A nanobody against a Weissella competence protein

The starting design was a 121-residue nanobody that lay across a strand-rich face of a Weissella competence protein, using its framework as well as its CDR loops. Numbering runs sequentially along each chain, not by an antibody scheme.

Target: MCYFILHQTQATKQYGSSWVTDQNGHTIYFLRGQLSQYYYQLQIHDAKNMFLAEIKQLNTGIIPRFKIQSGERQLGSFGLALPMHEVIYIKRLNWVVFAHPKQRAYYIFKGRQVLLHSSLNQHQQLEINITQSKQQALLILIIAFLDRYQQTMMPLTLTQKLQLNYQQLALNPTFNPQFKSKHPVSSITFKSGEYHL

Starting nanobody: QVQLQESGGGLVQPGGSLRLSCAASGRTSDSDYHSWFRQAPGKEREFVATARFANGITFYADSVQGRFTVSRDNAKNTVYLQMNSLKPEDTAVYYCAIFRFLPSGGFSDYWGQGTQVTVSS

Predicted complex (target, then binder):
């Protein structure tokens, strides 16, 4: 069982960086991202700022879809239905996420096995417990993405979400309401100069 | 606590239909996630469907979307999985489960023993 804390500031909820500490308070991951009216991306980097993985929006529309990738290697994908994301199935990984948006509690299952559970601690920080160290960066990325997405996109009205997605539709000629085919897709990665604490 | 029992499995030809039942004993809630998983021989158990009846949320794996439907009968404390247009790749042991967020903080999961579904000509 590995224990982590996800830290964020008010300035970073919508636009920026957060970081993850272990039980000793050492920073082990940085999370870099952008939530824009066009699409959403989030990357996880190790303590030496080396890129590990990202979640990237694939389409615009009422039901946005996302891929999870590490460079050119596609690791999984999922969609977020309206109303928002109480259950998320991560394709290829065969992971199911149960989320309680009001409690900010998250559980990730692979079959019957719990991989991760997370909830707020007494300091209103997301406390993360992982049962295996393999893929822990990916598990943390998924939870950080879902938690940030619900804090920033869930308060928006349907009209506001459609206005955001309309602009993305107009600018994204490859829009597809379904997750792209099983063929590999090119990844978009954040530039190293965009990282903040 | 909650005990779950699946029934309704069997042998069916491709294109056929089955309805699985998940009878619950013990307290259940409209806020629980009533879920179905399946496990084919030599494969990992995978998600099929879930429903939360308090707010009408349903969610299906892409491989079953449009073919499978979750419903319930509150009077019998029973949840159903209606499976239509069955394919050989739907062959598996099907498990029902309940996932519950606790008011005190925490989470409980309850699982049935499974029922076999075989789709073959």
């Amino acid at each position: 069982m590995c224990y982590f804390i996800l830290h964020q500031t008010q300035a970073t909820k919508q636009y920026g960086s957060s970081w993850v500490t272990d039980q000793n308070g050492h920073t082990i991951y940085f999370l870099r991202g952008q939530l824009s009216q066009y699409y959403y991306q989030l990357q996880i980097h190790d303590a030496k700022n080396m890129f590990l993985a990202e979640i990237k929006q694939l389409n615009t529309g009422i039901i946005p879809r996302f891929k999870i990738q590490s460079g050119e290697r596609q690791l999984g994908s999922f969609g977020l239905a309206l109303p928002m994301h109480e259950v998320i199935y991560i394709k290829r990984l065969n992971w199911v996420v149960f989320a309680h948006p009001k409690q900010r509690a998250y559980y990730i299952f692979k079959g019957r096995q719990v991989l991760l559970h997370s909830s707020l601690n007494q300091h209103q920080q997301l406390e993360i417990n992982i049962t295996q160290s393999k893929q822990q960066a990916l598990l943390i990325l998924i939870i950080a993405f879902l938690d940030r997405y619900q804090q920033t996109m869930m308060p928006l009205t349907l009209t506001q979400k459609l206005q955001l997605n309309y602009q993305q539709l107009a600018l994204n000629p490859t829009f597809n309401p379904q997750f792209k085919s099983k063929h590999p897709v090119s990844s978009i990665t954040f530039k190293s100069g965009e990282y903040h604490l | 606590q909650v005990q779950l029992q699946e029934s309704g499995g069997g042998l069916v030809q491709p294109g056929g239909s089955l309805r699985l039942s998940c009878a619950a004993s013990g307290r259940t809630s409209d806020s629980d996630y009533h879920s179905w998983f399946r496990q084919a021989p030599g494969k990992e158990r995978e998600f099929v469907a879930t429903a939360r009846f308090a707010n009408g949320i349903t969610f299906y794996a892409d491989s079953v979307q449009g073919r499978f439907t979750v419903s319930r009968d509150n009077a019998k404390n029973t949840v159903y999985l209606q499976m239509n247009s069955l394919k050989p790749e739907d062959t598996a042991v099907y498990y029902c489960a309940i996932f519950r967020f606790l008011p005190s903080g925490g989470f409980s999961d309850y699982w049935g023993q499974g029922t076999q579904v075989t789709v073959s000509s």

Every structure and outcome here was predicted by computer, and none was measured.

The nanobody's Y33, R52 and N55 converged on the target's acidic E86. In CDR3, F99, F101 and F107 covered an aromatic patch formed by target F98, Y107 and F109. Binder F47 and F59 rested on target Y89, while framework E44 and D62 formed salt bridges with target K110 and K91, respectively.

The first mutant combined T50D and G106K. T50 had packed against target V87, and G106 had grazed target Y107. Computed binding went down sharply, and no reliable pose emerged. A charged aspartate beside a hydrophobic valine is a plausible cause, though the swaps were not separated.

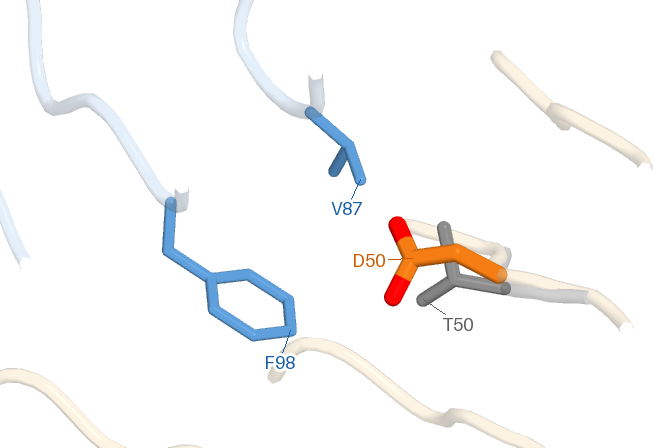
T50D near target V87 and F98, with the mutant laid onto the earlier pose; old side chains are gray, new ones orange and target residues blue. Throughout, dashed lines are the polar contacts of just the one model drawn; the text goes by what most predictions agree on, which may be fewer bonds.

Y33W came with F101L. Y33 had hydrogen-bonded to target E86 and touched V87 and F98, while F101 had covered target F98, A99, H100, A105 and Y107. The mutant was predicted to bind far worse and could not be placed confidently. Reshaping neighboring aromatics together may have been too much for this design.

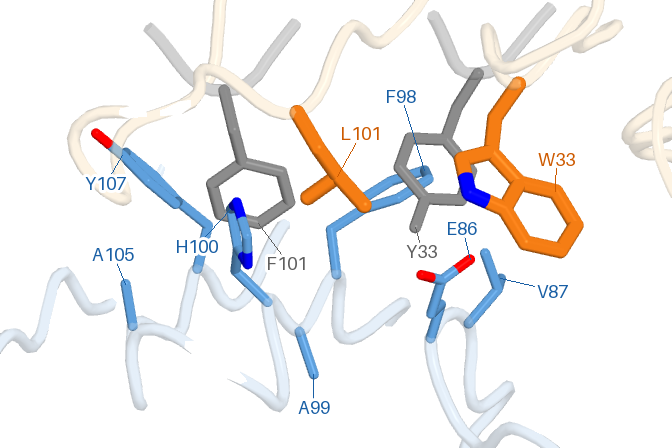
Y33W and F101L with target E86, V87, F98, H100 and Y107.

F59L and F107L replaced the rings lying on target Y89 and on target F98, Y107 and F109, respectively. Computed binding went up, and this mutant became the current lead. L59 reached target M84, V87 and I88 as well as Y89. L107 kept the aromatic patch and added a backbone hydrogen bond to target Y107, while the backbone of binder P103 and G105 bonded to target Q103. The smaller leucines perhaps let the surfaces settle closer.

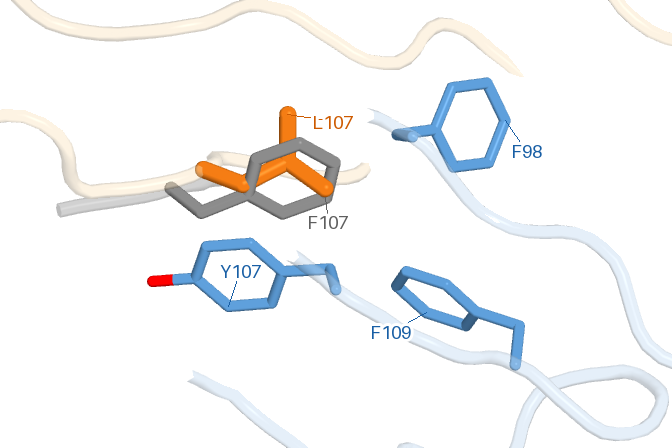
F107L against target F98, Y107 and F109.

Next, R52G removed the salt-bridge partner of target E86, and F101V shortened the side chain spanning target F98 to Y107. The mutant was much inferior by the score. G52 made no lasting contact, and V101 reached only target H100. Lost charge pairing and lost packing probably both mattered.

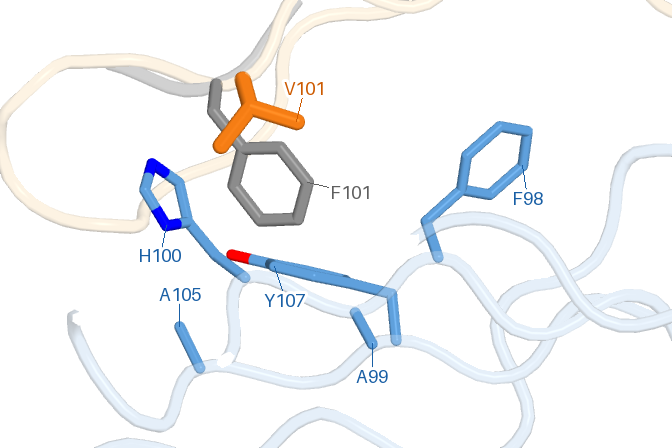
F101V with target F98, A99, H100, A105 and Y107.

L59F restored the ring where leucine had touched target M84, V87, I88 and Y89, and P103D replaced the proline whose backbone bonded to target Q103. Predicted binding was worse. F59 lost target V87 and I88, and D103 only brushed target Q103; either could account for the drop.

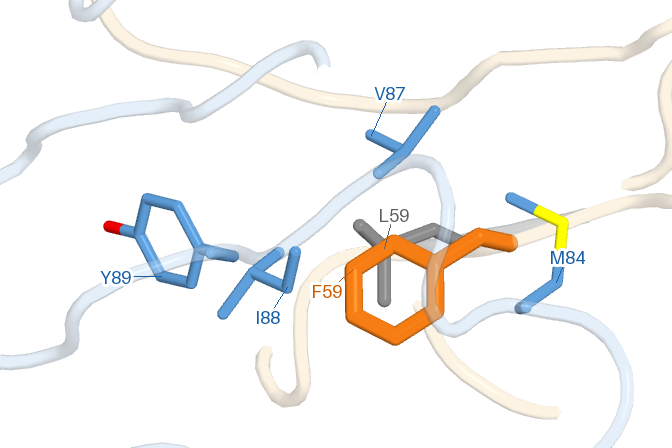
L59F beside target M84, V87, I88 and Y89.

L59N changed the same leucine, alongside F99S at the ring packed on target F98 and F109. Computed binding fell steeply, leaving no trustworthy pose. Small polar side chains were presumably poor covers for these hydrophobic surfaces.

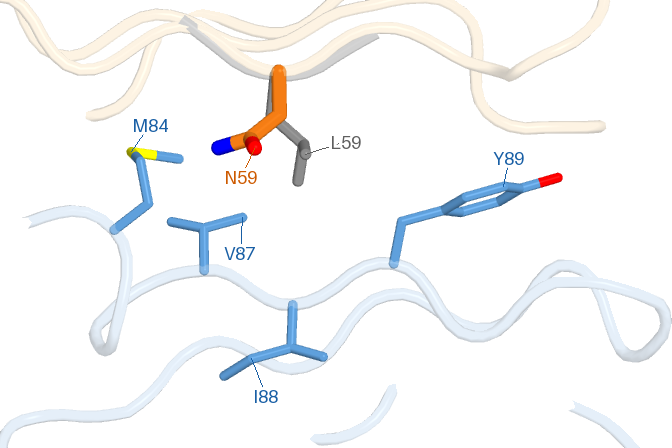
L59N near target M84, V87, I88 and Y89, with the mutant laid onto the earlier pose.

Y33H and F101L revisited the tyrosine bonded to target E86 and the phenylalanine spread from target F98 to Y107. The mutant was level with the current lead by the score. H33 preserved the hydrogen bond and packing. L101 touched target E86, A99 and H100 but left the aromatic patch, a loss that new CDR3 backbone bonds to target H100 and Y107 may have offset.

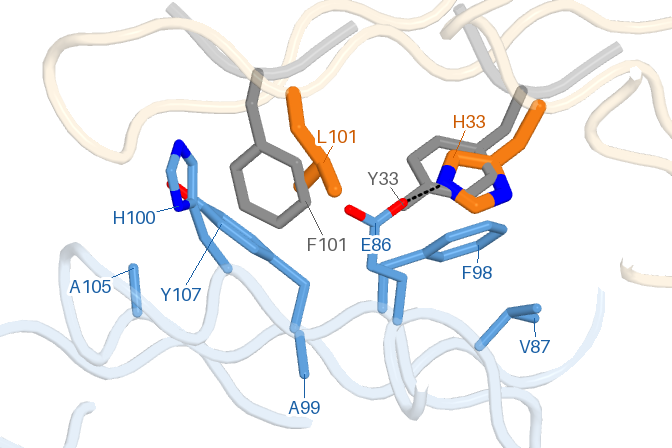
Y33H and F101L among target E86, V87, F98, A99 and H100.

L59W enlarged the leucine lying along target M84 and V87 to Y89, and G106R added a side chain where glycine had skimmed target Y107. Computed binding hardly moved. W59 gave up target I88 and Y89 but touched E86 and hydrogen-bonded to the V87 backbone, apparently an even trade. R106 stayed peripheral.

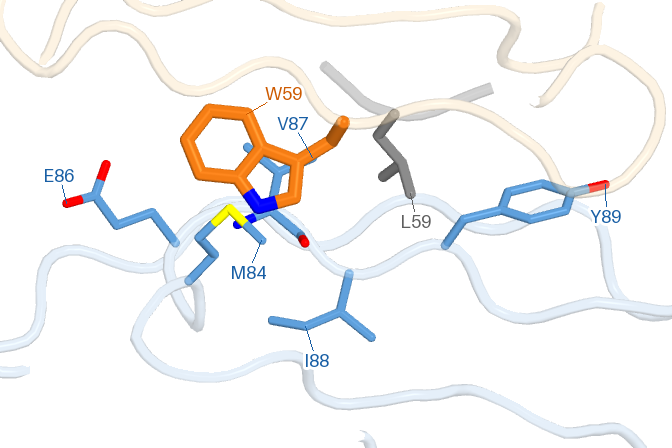
L59W with target M84, E86, V87, I88 and Y89.

L102N and G106K altered CDR3 residues in only glancing contact with target Q103 and Y107, respectively. The mutant was predicted to bind better and became the current lead, retaining both earlier leucines. N102 had no steady partner, K106 still only grazed target Y107, and binder G105 lost its bond to target Q103. The contacts do not explain the gain. They do suggest that T50D had been the first mutant's problem, although the backgrounds differed.

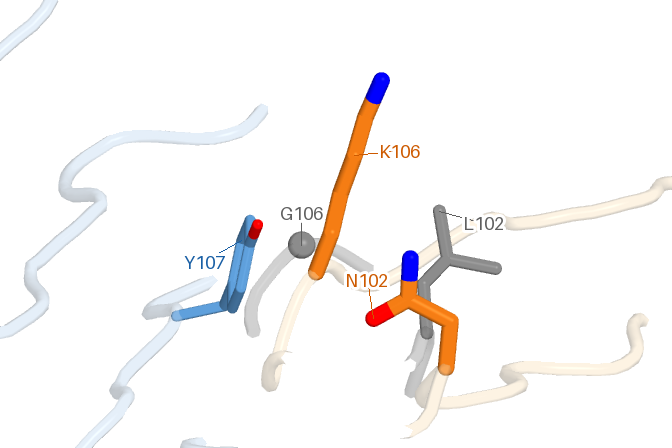
G106K and L102N near target Y107.

Y33H and L59F were then paired. In this lead, Y33 had bonded to target E86 and packed on V87 and F98, and L59 had covered target V87, I88 and Y89. The result was inferior by the score. H33 lost the hydrogen bond, and neither new residue packed on target V87, which may explain the decline.

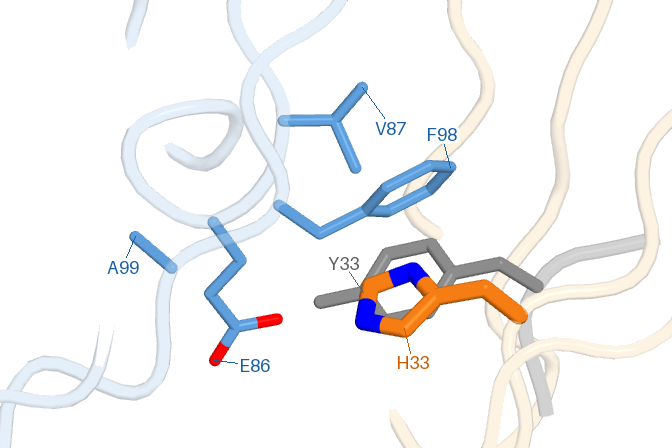
Y33H with target E86, V87, F98 and A99.

I57F enlarged a residue at the fringe of target P83, and F101Y added a hydroxyl to the ring on target F98, A99, H100 and Y107. Predicted binding was about the same. F57 packed on target M84, E86 and V87, while Y101 moved toward target P101 and bonded to the H100 backbone. Lost contacts, including binder L59 on target Y89, seemingly balanced these gains.

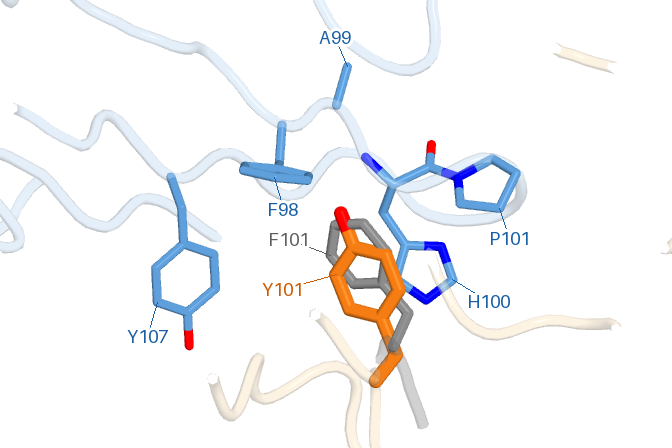
F101Y with target F98, A99, H100, P101 and Y107.

L59V trimmed the leucine on target V87, I88 and Y89, while G105L filled out a glycine loosely facing target H100, Q103, A105 and Y107. Computed binding went down. L105 packed on target H100 and Q103, but V59 held only target V87, and binder L107 left target F98. Valine was probably too short, though the bulkier loop may have contributed.

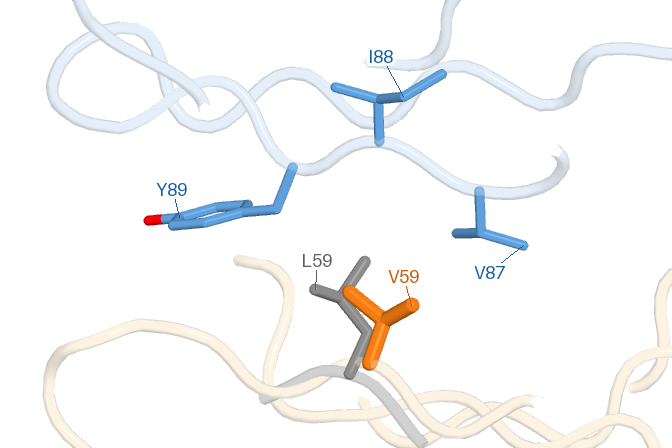
L59V beside target V87, I88 and Y89.

F99L replaced the ring on target F98 and F109, and K106Y the lysine skirting target Y107. The mutant was predicted to bind worse. Both new residues kept the old partners, but binder L107 again slipped off target F98. Leucine at 99 may have supported this cluster less well than a flat ring.

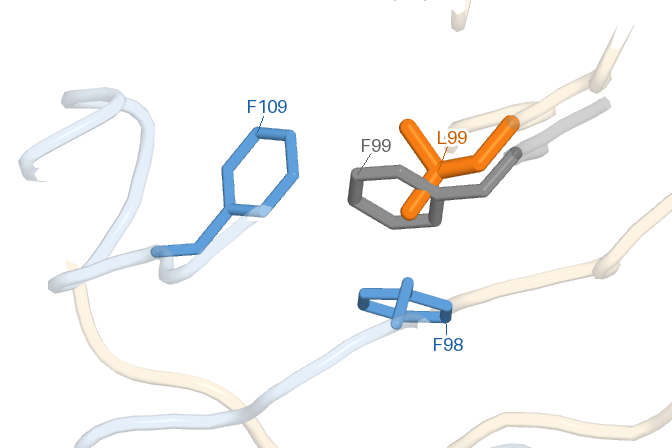
F99L against target F98 and F109.

N55Q and I57L changed CDR2 residues that had only brushed target E86 and P83, respectively. Computed binding held steady. Q55 remained marginal and L57 packed on target M84 and V87, suggesting that extra contact at this edge was worth little.

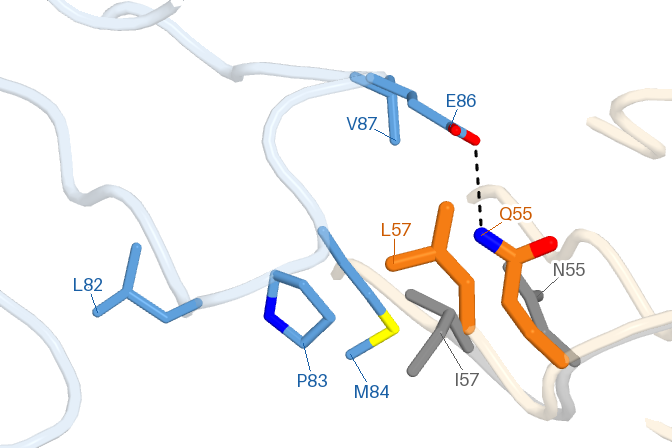
I57L and N55Q near target P83, M84, E86 and V87.

A54S, at a position without a steady target partner, accompanied F99Y, at the ring on target F98 and F109. This mutant was inferior by the score. S54 stayed clear and Y99 kept the same neighbors, so the contacts leave the loss unexplained. A hydroxyl may have been costly to bury there.

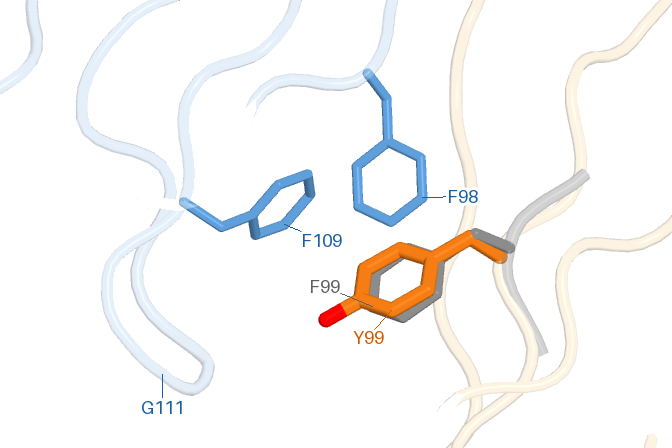
F99Y with target F98, F109 and G111.

I57L and K106S modified the light contacts with target P83 and Y107. Predicted binding was essentially unchanged. L57 packed on target M84 and E86, binder L59 and A61 left target Y89, and S106 remained peripheral. The lysine's charge therefore looked dispensable.

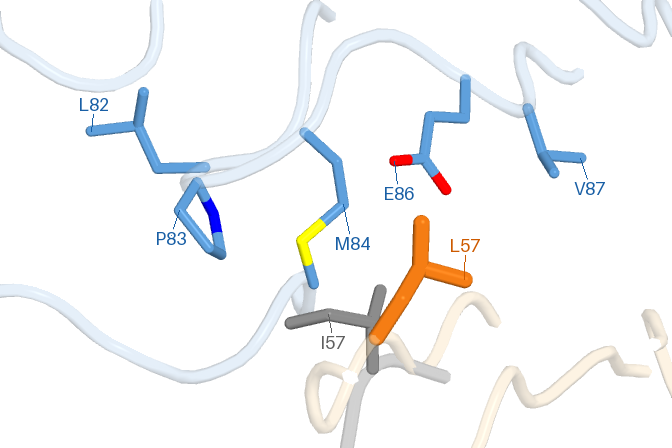
I57L near target P83, M84, E86 and V87.

R52N replaced the arginine paired with target E86, and L107Y the leucine packed on target F98, Y107 and F109 and backbone-bonded to that tyrosine. Computed binding went down a long way, and the pose shifted. N52 had no stable contact, while the binder's new tyrosine lost the backbone bond and exchanged target F98 for V114. Both mutants lacking R52 fared very poorly, implicating the salt bridge, though each carried another swap.

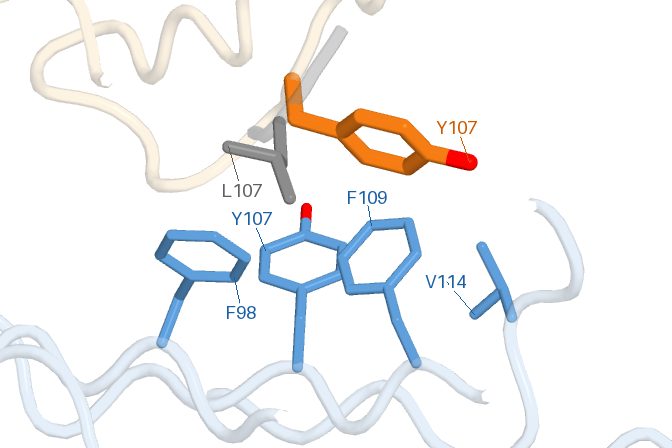
Binder L107Y with target F98, Y107, F109 and V114.

Y33W replaced the hydrogen-bond partner of target E86, and S104I a serine just within reach of target Q103. The mutant was comparable by the score. W33 packed on target E86, V87 and F98 without the bond, and I104 made little contact. Added surface may have compensated, so tryptophan's earlier failure apparently depended on its partner swap or background.

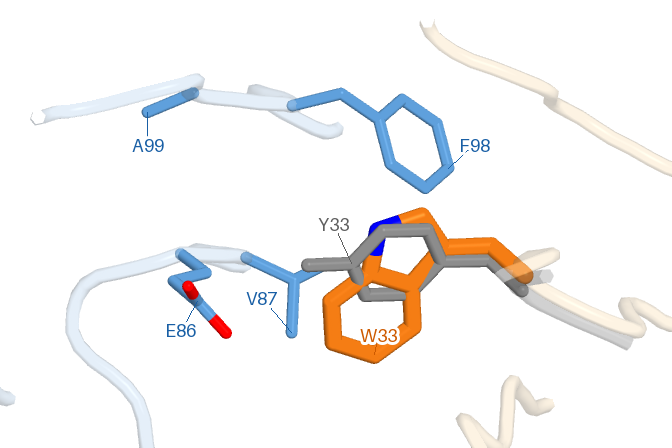
Y33W against target E86, V87, F98 and A99.

The best design overall carried F59L, L102N, G106K and F107L. It had a confidently modelled interface and was predicted to bind better than the start.

Final nanobody: QVQLQESGGGLVQPGGSLRLSCAASGRTSDSDYHSWFRQAPGKEREFVATARFANGITLYADSVQGRFTVSRDNAKNTVYLQMNSLKPEDTAVYYCAIFRFNPSGKLSDYWGQGTQVTVSS

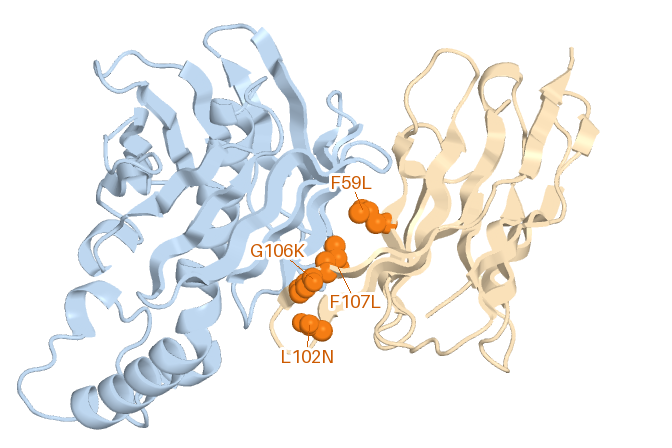
The final complex, with the target pale blue, the binder pale orange and side chains that differ from the start as orange spheres.

Because swaps came in pairs, single-position preferences remain inferences. The predictions favor hydrophobic cover for target F98, Y107 and F109, best supplied by binder F99, F101 and L107, with leucine or tyrosine tolerated at 101. For target V87 to Y89 they favor leucine at binder 59, with tryptophan tolerated, backed by F47 and an uncharged T50. At target E86 they favor binder R52 beside an aromatic residue at 33. The framework salt bridges to target K91 and K110 persisted but were never tested, while binder positions 55, 57, 104 and 106 looked permissive. The predictions argue against removing R52, replacing F99, putting valine at 59 or 101, returning to phenylalanine at 59, or setting charged or small polar side chains on the target's hydrophobic strands.